The surface we are looking at belonged to a DUF1801 domain-containing protein from the Terrabacteria group. It was made of strands and loops, rich in aromatic side chains and dotted with arginines. An 87-residue minibinder covered it, mainly with its fourth helix.

The target: MTKTILSSKSKSTQNTTSVKEFIASLDKQTLKDSKVLVEMMQGISGSKPKLWNVGTIGFDSYHYKYDSGREGDSFIIGFYPRKGKITVYMMDGTARYSELLAKLGRHTTTGYCVYIKHLGDVELPILEQIMQRSYENIKSQDGHINQILWKAEK

The starting binder: MNLLEKVKKIRNDPEKREKFLKAIRAYMESQGISEDDQKLVEDFVVNGGLEKYGYFDAVLIMAVLFAYADNFPEEFKELTGGDDDDQ

The predicted pose of the binder on its target:
Amino acid sequence: MTKTILSSKSKSTQNTTSVKEFIASLDKQTLKDSKVLVEMMQGISGSKPKLWNVGTIGFDSYHYKYDSGREGDSFIIGFYPRKGKITVYMMDGTARYSELLAKLGRHTTTGYCVYIKHLGDVELPILEQIMQRSYENIKSQDGHINQILWKAEK
Amino acid sequence: MNLLEKVKKIRNDPEKREKFLKAIRAYMESQGISEDDQKLVEDFVVNGGLEKYGYFDAVLIMAVLFAYADNFPEEFKELTGGDDDDQ
Repeated sequence: MTKTILSSKSKSTQNTTSVKEFIASLDKQTLKDSKVLVEMMQGISGSKPKLWNVGTIGFDSYHYKYDSGREGDSFIIGFYPRKGKITVYMMDGTARYSELLAKLGRHTTTGYCVYIKHLGDVELPILEQIMQRSYENIKSQDGHINQILWKAEK
Repeated sequence: MNLLEKVKKIRNDPEKREKFLKAIRAYMESQGISEDDQKLVEDFVVNGGLEKYGYFDAVLIMAVLFAYADNFPEEFKELTGGDDDDQ
């Protein structure tokens, strides 16, 4: 009978063992790229990788509270590896990094995500610089990065 | 078609939207996602507008949607009409 520990997840659960198992389950290219990103982001944050809800590999943690009273914990930098694609999360948004993103190489963005098919398409030193700045910005904690309120009415 | 466009297509079809809401609720429950976070994701499915959320909430919503689509690819493809790969 296969013993599975995966069912013990929670919204804030962080588990280094789960990260190793999750990465090992990926296709060869995504596994290789994920190891590079883990090294990069662990070096930036000084924190071990943890599996945050639903398969995001995140580094460090931040407690946030919105003016509405909604609060929680989140990773500061992280990525979601998927078959044939990697999503890198920009917790302070992609717009402030537009000049560096223009130098990154092949990618697409939404407001909070950078999408990369594989790391061979991008300039790793540029990616590292973007993630370092994003980490420092969130970590500096002026308390105002996440002031855009969730609007519940209507 | 990217993830957000696919979700918008589902949102605009009431029968598929109801199916999607039931499926993603079950998924979120199975993953231990809190009721407050589930309400956030459900609100986005129904109402859209990712820019109205704070940074951490928007990332949560995106992470859940990516994980659902990856874990239930055939179900998600059927909700979007099953034919779109135009990018």

All structures and binding effects here were model predictions, and experiments might show otherwise. Each variant was made from, and compared with, the best design so far, which we will call the parent.

## Position 62

We began with M62K in the binder's fourth helix, and predicted binding was reduced. Methionine had rested against target C113. Lysine instead formed a salt bridge with target E153, the pose shifted, and binder Y55 lost contact with target D92. The new charge pair apparently could not repay the lost packing.

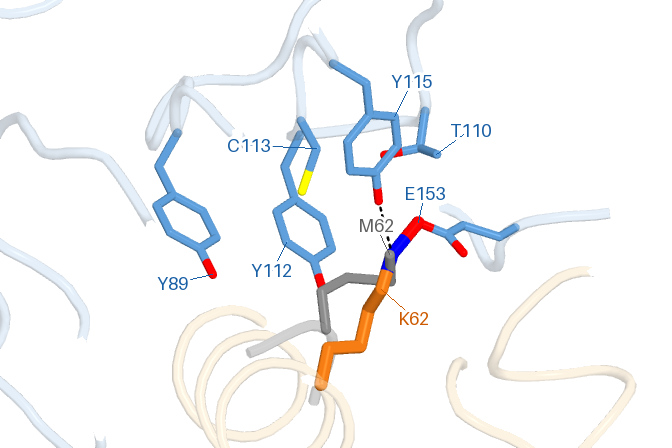
M62K near target C113 and E153, with the old side chain gray, the new one orange and target residues blue. In every panel, a dashed line is a polar contact in that particular model; the text goes by what most predictions agree on, which may be fewer bonds.

## Position 70

D70L, further along that helix, sharply reduced predicted binding. Aspartate had made a hydrogen bond to target Y80 and a salt bridge to target R82. Leucine can make neither, and the variant could not be placed reliably, suggesting that these bonds anchored the helix.

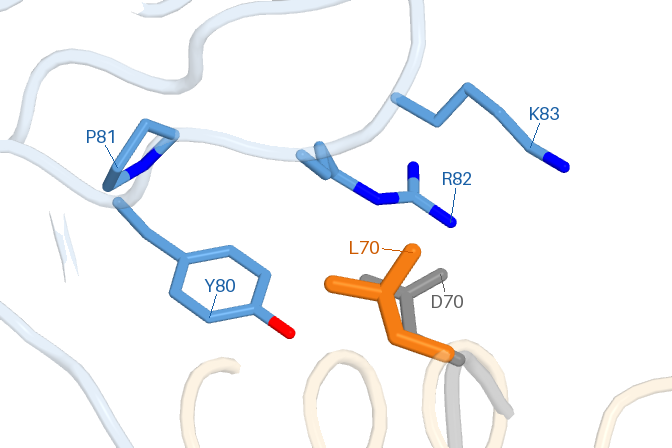
D70L laid onto the parent's pose, beside target Y80 and R82.

## Position 57

With D57Y, predicted binding fell steeply. This fourth-helix aspartate had paired with target R70 and lain against target Y66, with a backbone hydrogen bond there too. The variant's pose was uncertain, so either lost charge or added bulk could have been responsible.

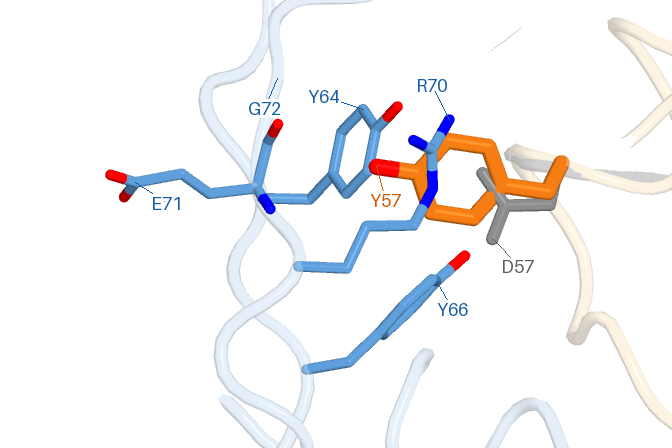
D57Y laid onto the parent's pose, near target Y66 and R70.

## Position 63

A63M improved predicted binding. Alanine, midway along the fourth helix, had only grazed target V54, T56 and Y89. Methionine settled against target T56, F75 and Y89, although binder V59 gave up its contact with F75. The longer, flexible side chain probably filled a largely hydrophobic gap. This variant became the parent.

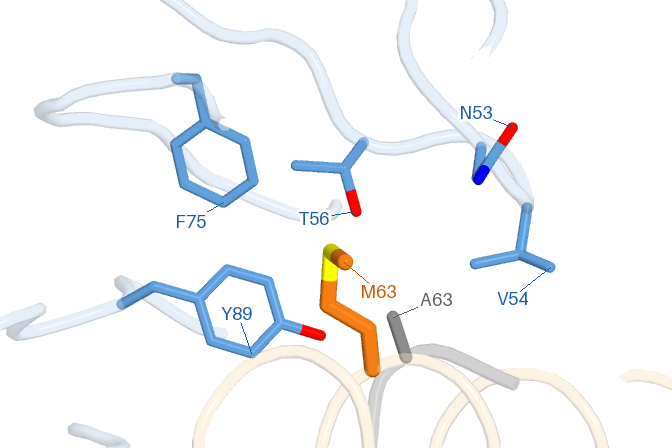
A63M among target V54, T56, F75 and Y89.

## Position 53

Y53S, in a binder loop, reduced predicted binding. In the parent, tyrosine had just brushed target Y112, and serine made similarly faint contact with target Y112 and W150. These contacts did little to explain the loss.

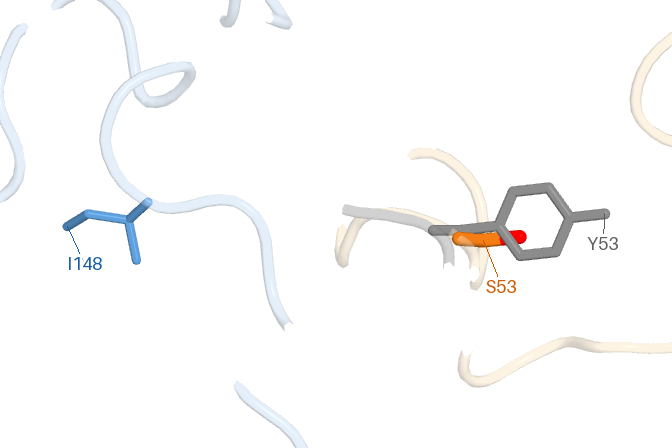
Y53S with target I148.

## Position 2

Next came N2R, near the binder's amino terminus, and predicted binding was reduced. Asparagine had skimmed target T110, while arginine found no lasting partner. So small a contact change left the cause unclear.

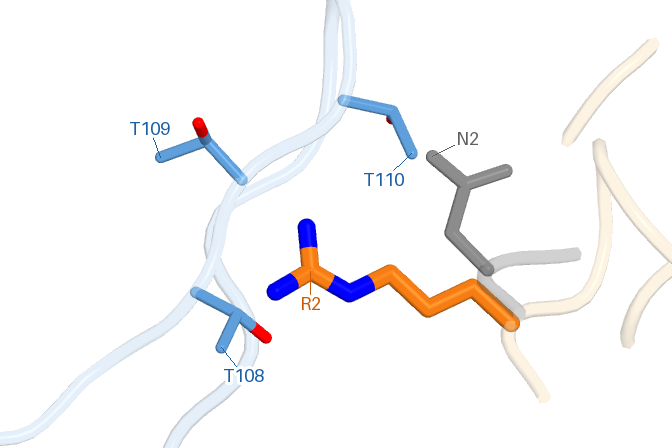
N2R beside target T108, T109 and T110.

## Position 36

D36N left predicted binding essentially unchanged. Both side chains, on the binder's third helix, lay at the fringe of target R70, so this charge seemed dispensable.

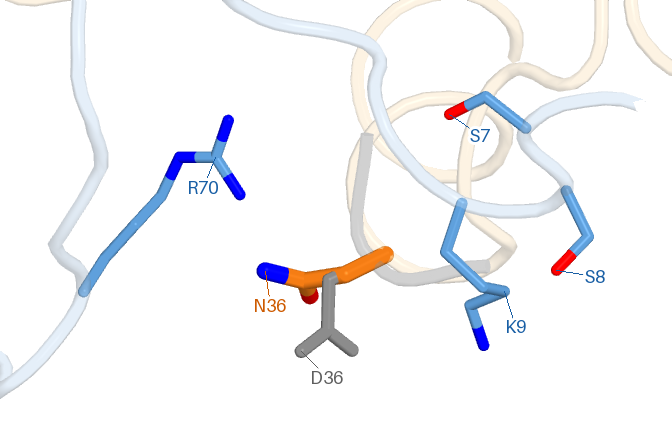
D36N near target K9 and R70.

## Position 60

For L60N, in the fourth helix, predicted binding was greatly reduced. Leucine had scarcely reached target R70. Asparagine gained a hydrogen bond to target Y64, but the pose moved, separating binder Y27 from target V54 and binder L50 from target Y112. Leucine may have supported the binder's own packing, which a small polar side chain would do poorly.

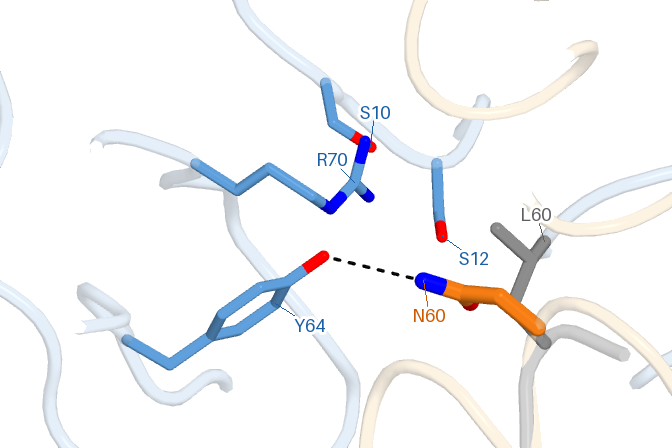
L60N near target Y64 and R70.

## Position 67

A67G reduced predicted binding. Alanine had sat against target V54, which glycine hardly reached, and neighboring binder F66 lost contact with target C113. Removing the methyl group probably cost packing and may have loosened the fourth helix, since glycine favors helices poorly.

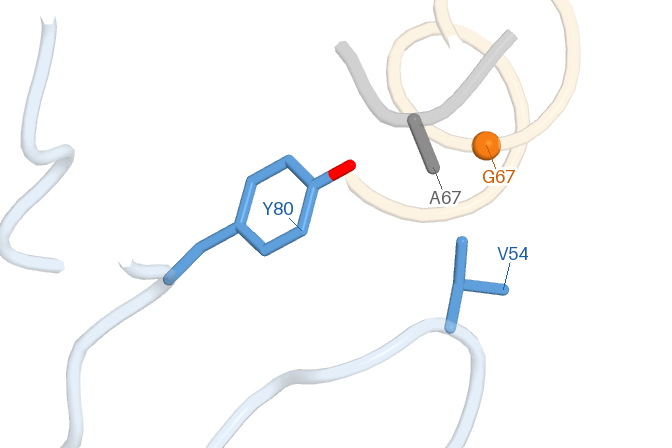
A67G with target V54 and Y80.

## Position 57 again

D57Q brought a large reduction in predicted binding. Glutamine kept aspartate's contacts with target Y66 but lost those with target R70, including the salt bridge. Binder F56 also lost its backbone hydrogen bond to target Y66, and binder F66 its contact with target C113. Both tyrosine and glutamine were neutral and larger, so this site appeared to need a compact negative charge.

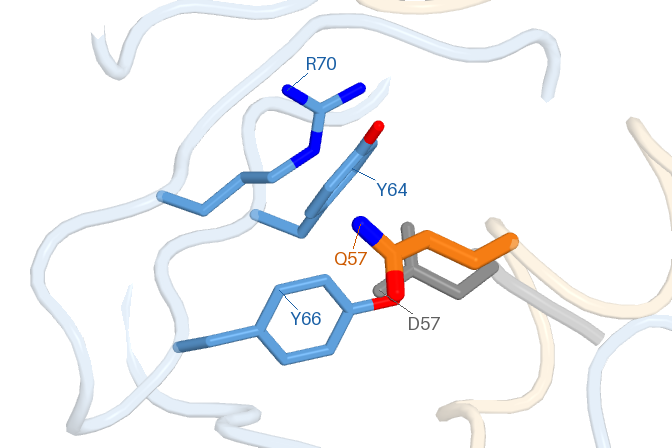
D57Q beside target Y64, Y66 and R70.

## Position 66

With F66D, predicted binding improved greatly. Phenylalanine, on the fourth helix, had leaned on target T87 and C113. Aspartate nestled against target Y80 and Y115, formed a salt bridge with target R82, and hydrogen-bonded to target T87, Y89 and Y115. Binder A67 gained contact with target Y80, while binder D57 lost its backbone bond to target Y66.

Notice that this aromatic-looking pocket was lined with hydroxyl groups next to a positive charge. A carboxylate could satisfy them, which likely explained the gain. This variant, still carrying A63M, became the parent.

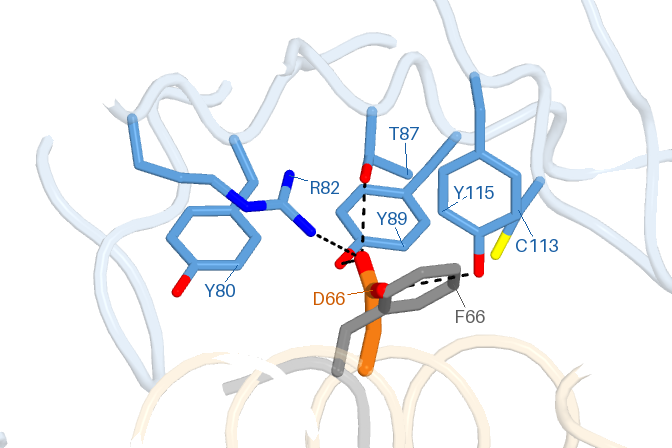
F66D among target Y80, R82, T87, Y89 and Y115.

## Position 40

After L40I, in the third helix, predicted binding stayed about the same. Leucine had contacted target W150, whereas isoleucine lay against target R70, and binder Y55 lost touch with target I145. Either side chain seemed adequate, and the parent kept leucine.

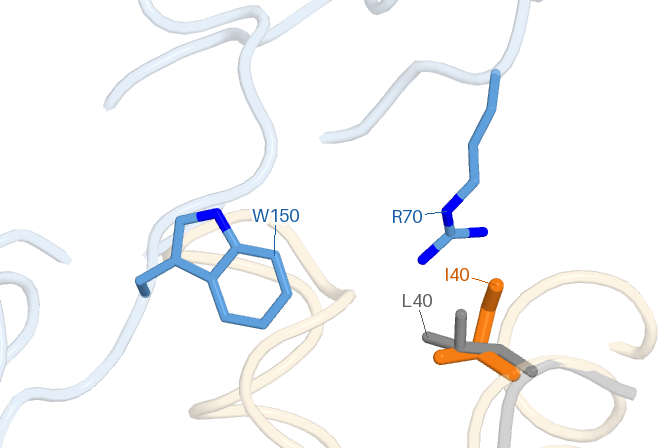
L40I with target R70 and W150.

## Position 43

D43N, on the same helix, made no appreciable difference to predicted binding. Aspartate had touched and hydrogen-bonded to target W150, while asparagine held no consistent contact. Binder D57 regained its backbone bond to target Y66, so the changes may have offset each other, or both been minor.

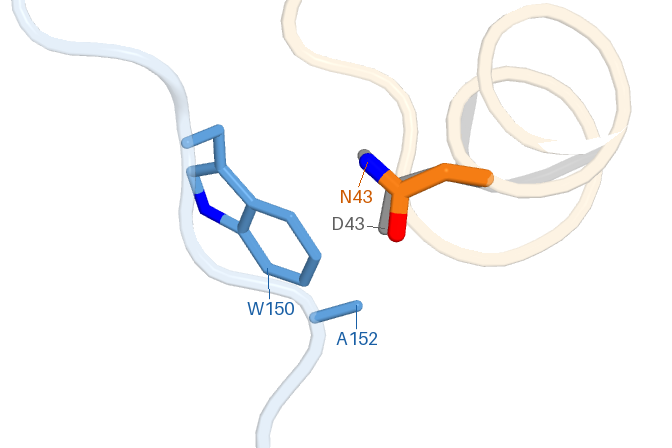
D43N near target W150 and A152.

## Position 31

Predicted binding held roughly level with Q31T, in the binder's second helix. Threonine met target V54 as glutamine had, suggesting that this contact tolerated a shorter side chain.

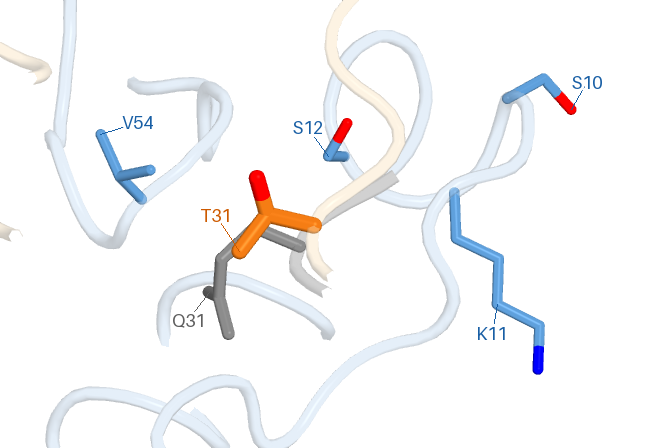
Q31T near target S12 and V54.

## Position 56

F56L strongly reduced predicted binding. This fourth-helix phenylalanine had fitted among target Y62, Y64, S74, M91 and I145. Leucine reached only the tyrosines, the pose shifted, and binder Y55 lost a hydrogen bond to target R96. The pocket evidently needed the ring's size and flat shape, beyond hydrophobicity alone.

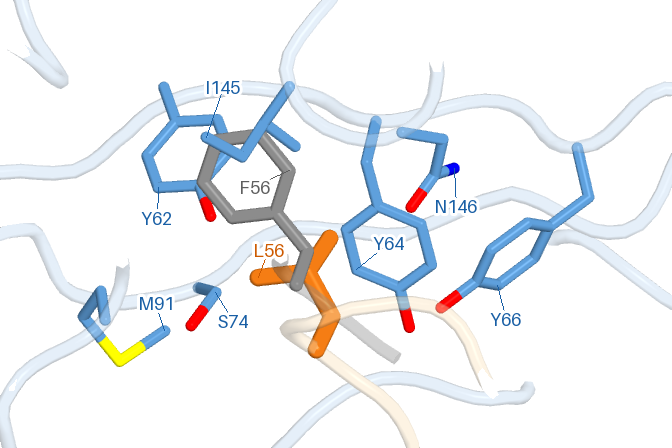
F56L among target Y62, Y64, S74, M91 and I145.

## What the target favored

The best design carried A63M and F66D. Its interface was modelled confidently, and its predicted binding was far better than the starting binder's.

Its sequence: MNLLEKVKKIRNDPEKREKFLKAIRAYMESQGISEDDQKLVEDFVVNGGLEKYGYFDAVLIMMVLDAYADNFPEEFKELTGGDDDDQ

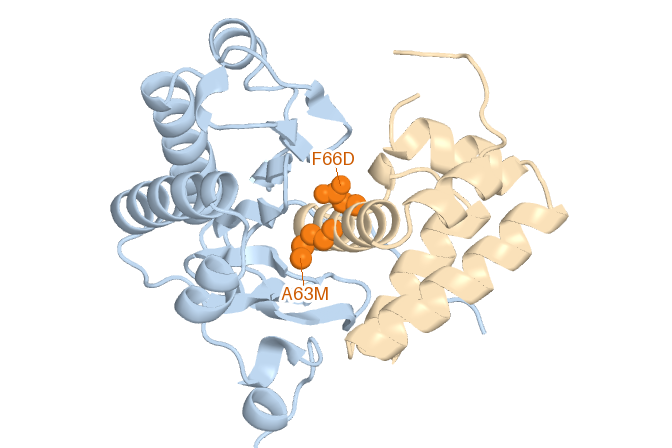
The final complex, with the target pale blue, the binder pale orange, and side chains that differ from the start as orange spheres.

The predictions favored a fourth helix with carboxylates placed at specific sites: binder D57 facing target R70, and binder D66 and D70 facing target R82 and the nearby hydroxyl groups. They also favored well-fitted nonpolar side chains: an aromatic ring at binder 56 for the pocket around target Y62, Y64 and M91, methionine at 62 against target C113, methionine at 63 against target F75 and Y89, and alanine at 67 against target V54. Binder Y55 and V59 contacted target M91 and Y112, but were never varied.

Binder positions 31, 36, 40 and 43 tolerated modest substitutions. The predictions argued against neutral replacements at binder 57 or 70, smaller side chains at 53, 56 or 67, and positive charges at 2 or 62. They also disfavored trading binder L60 for a polar residue, even one that added a hydrogen bond.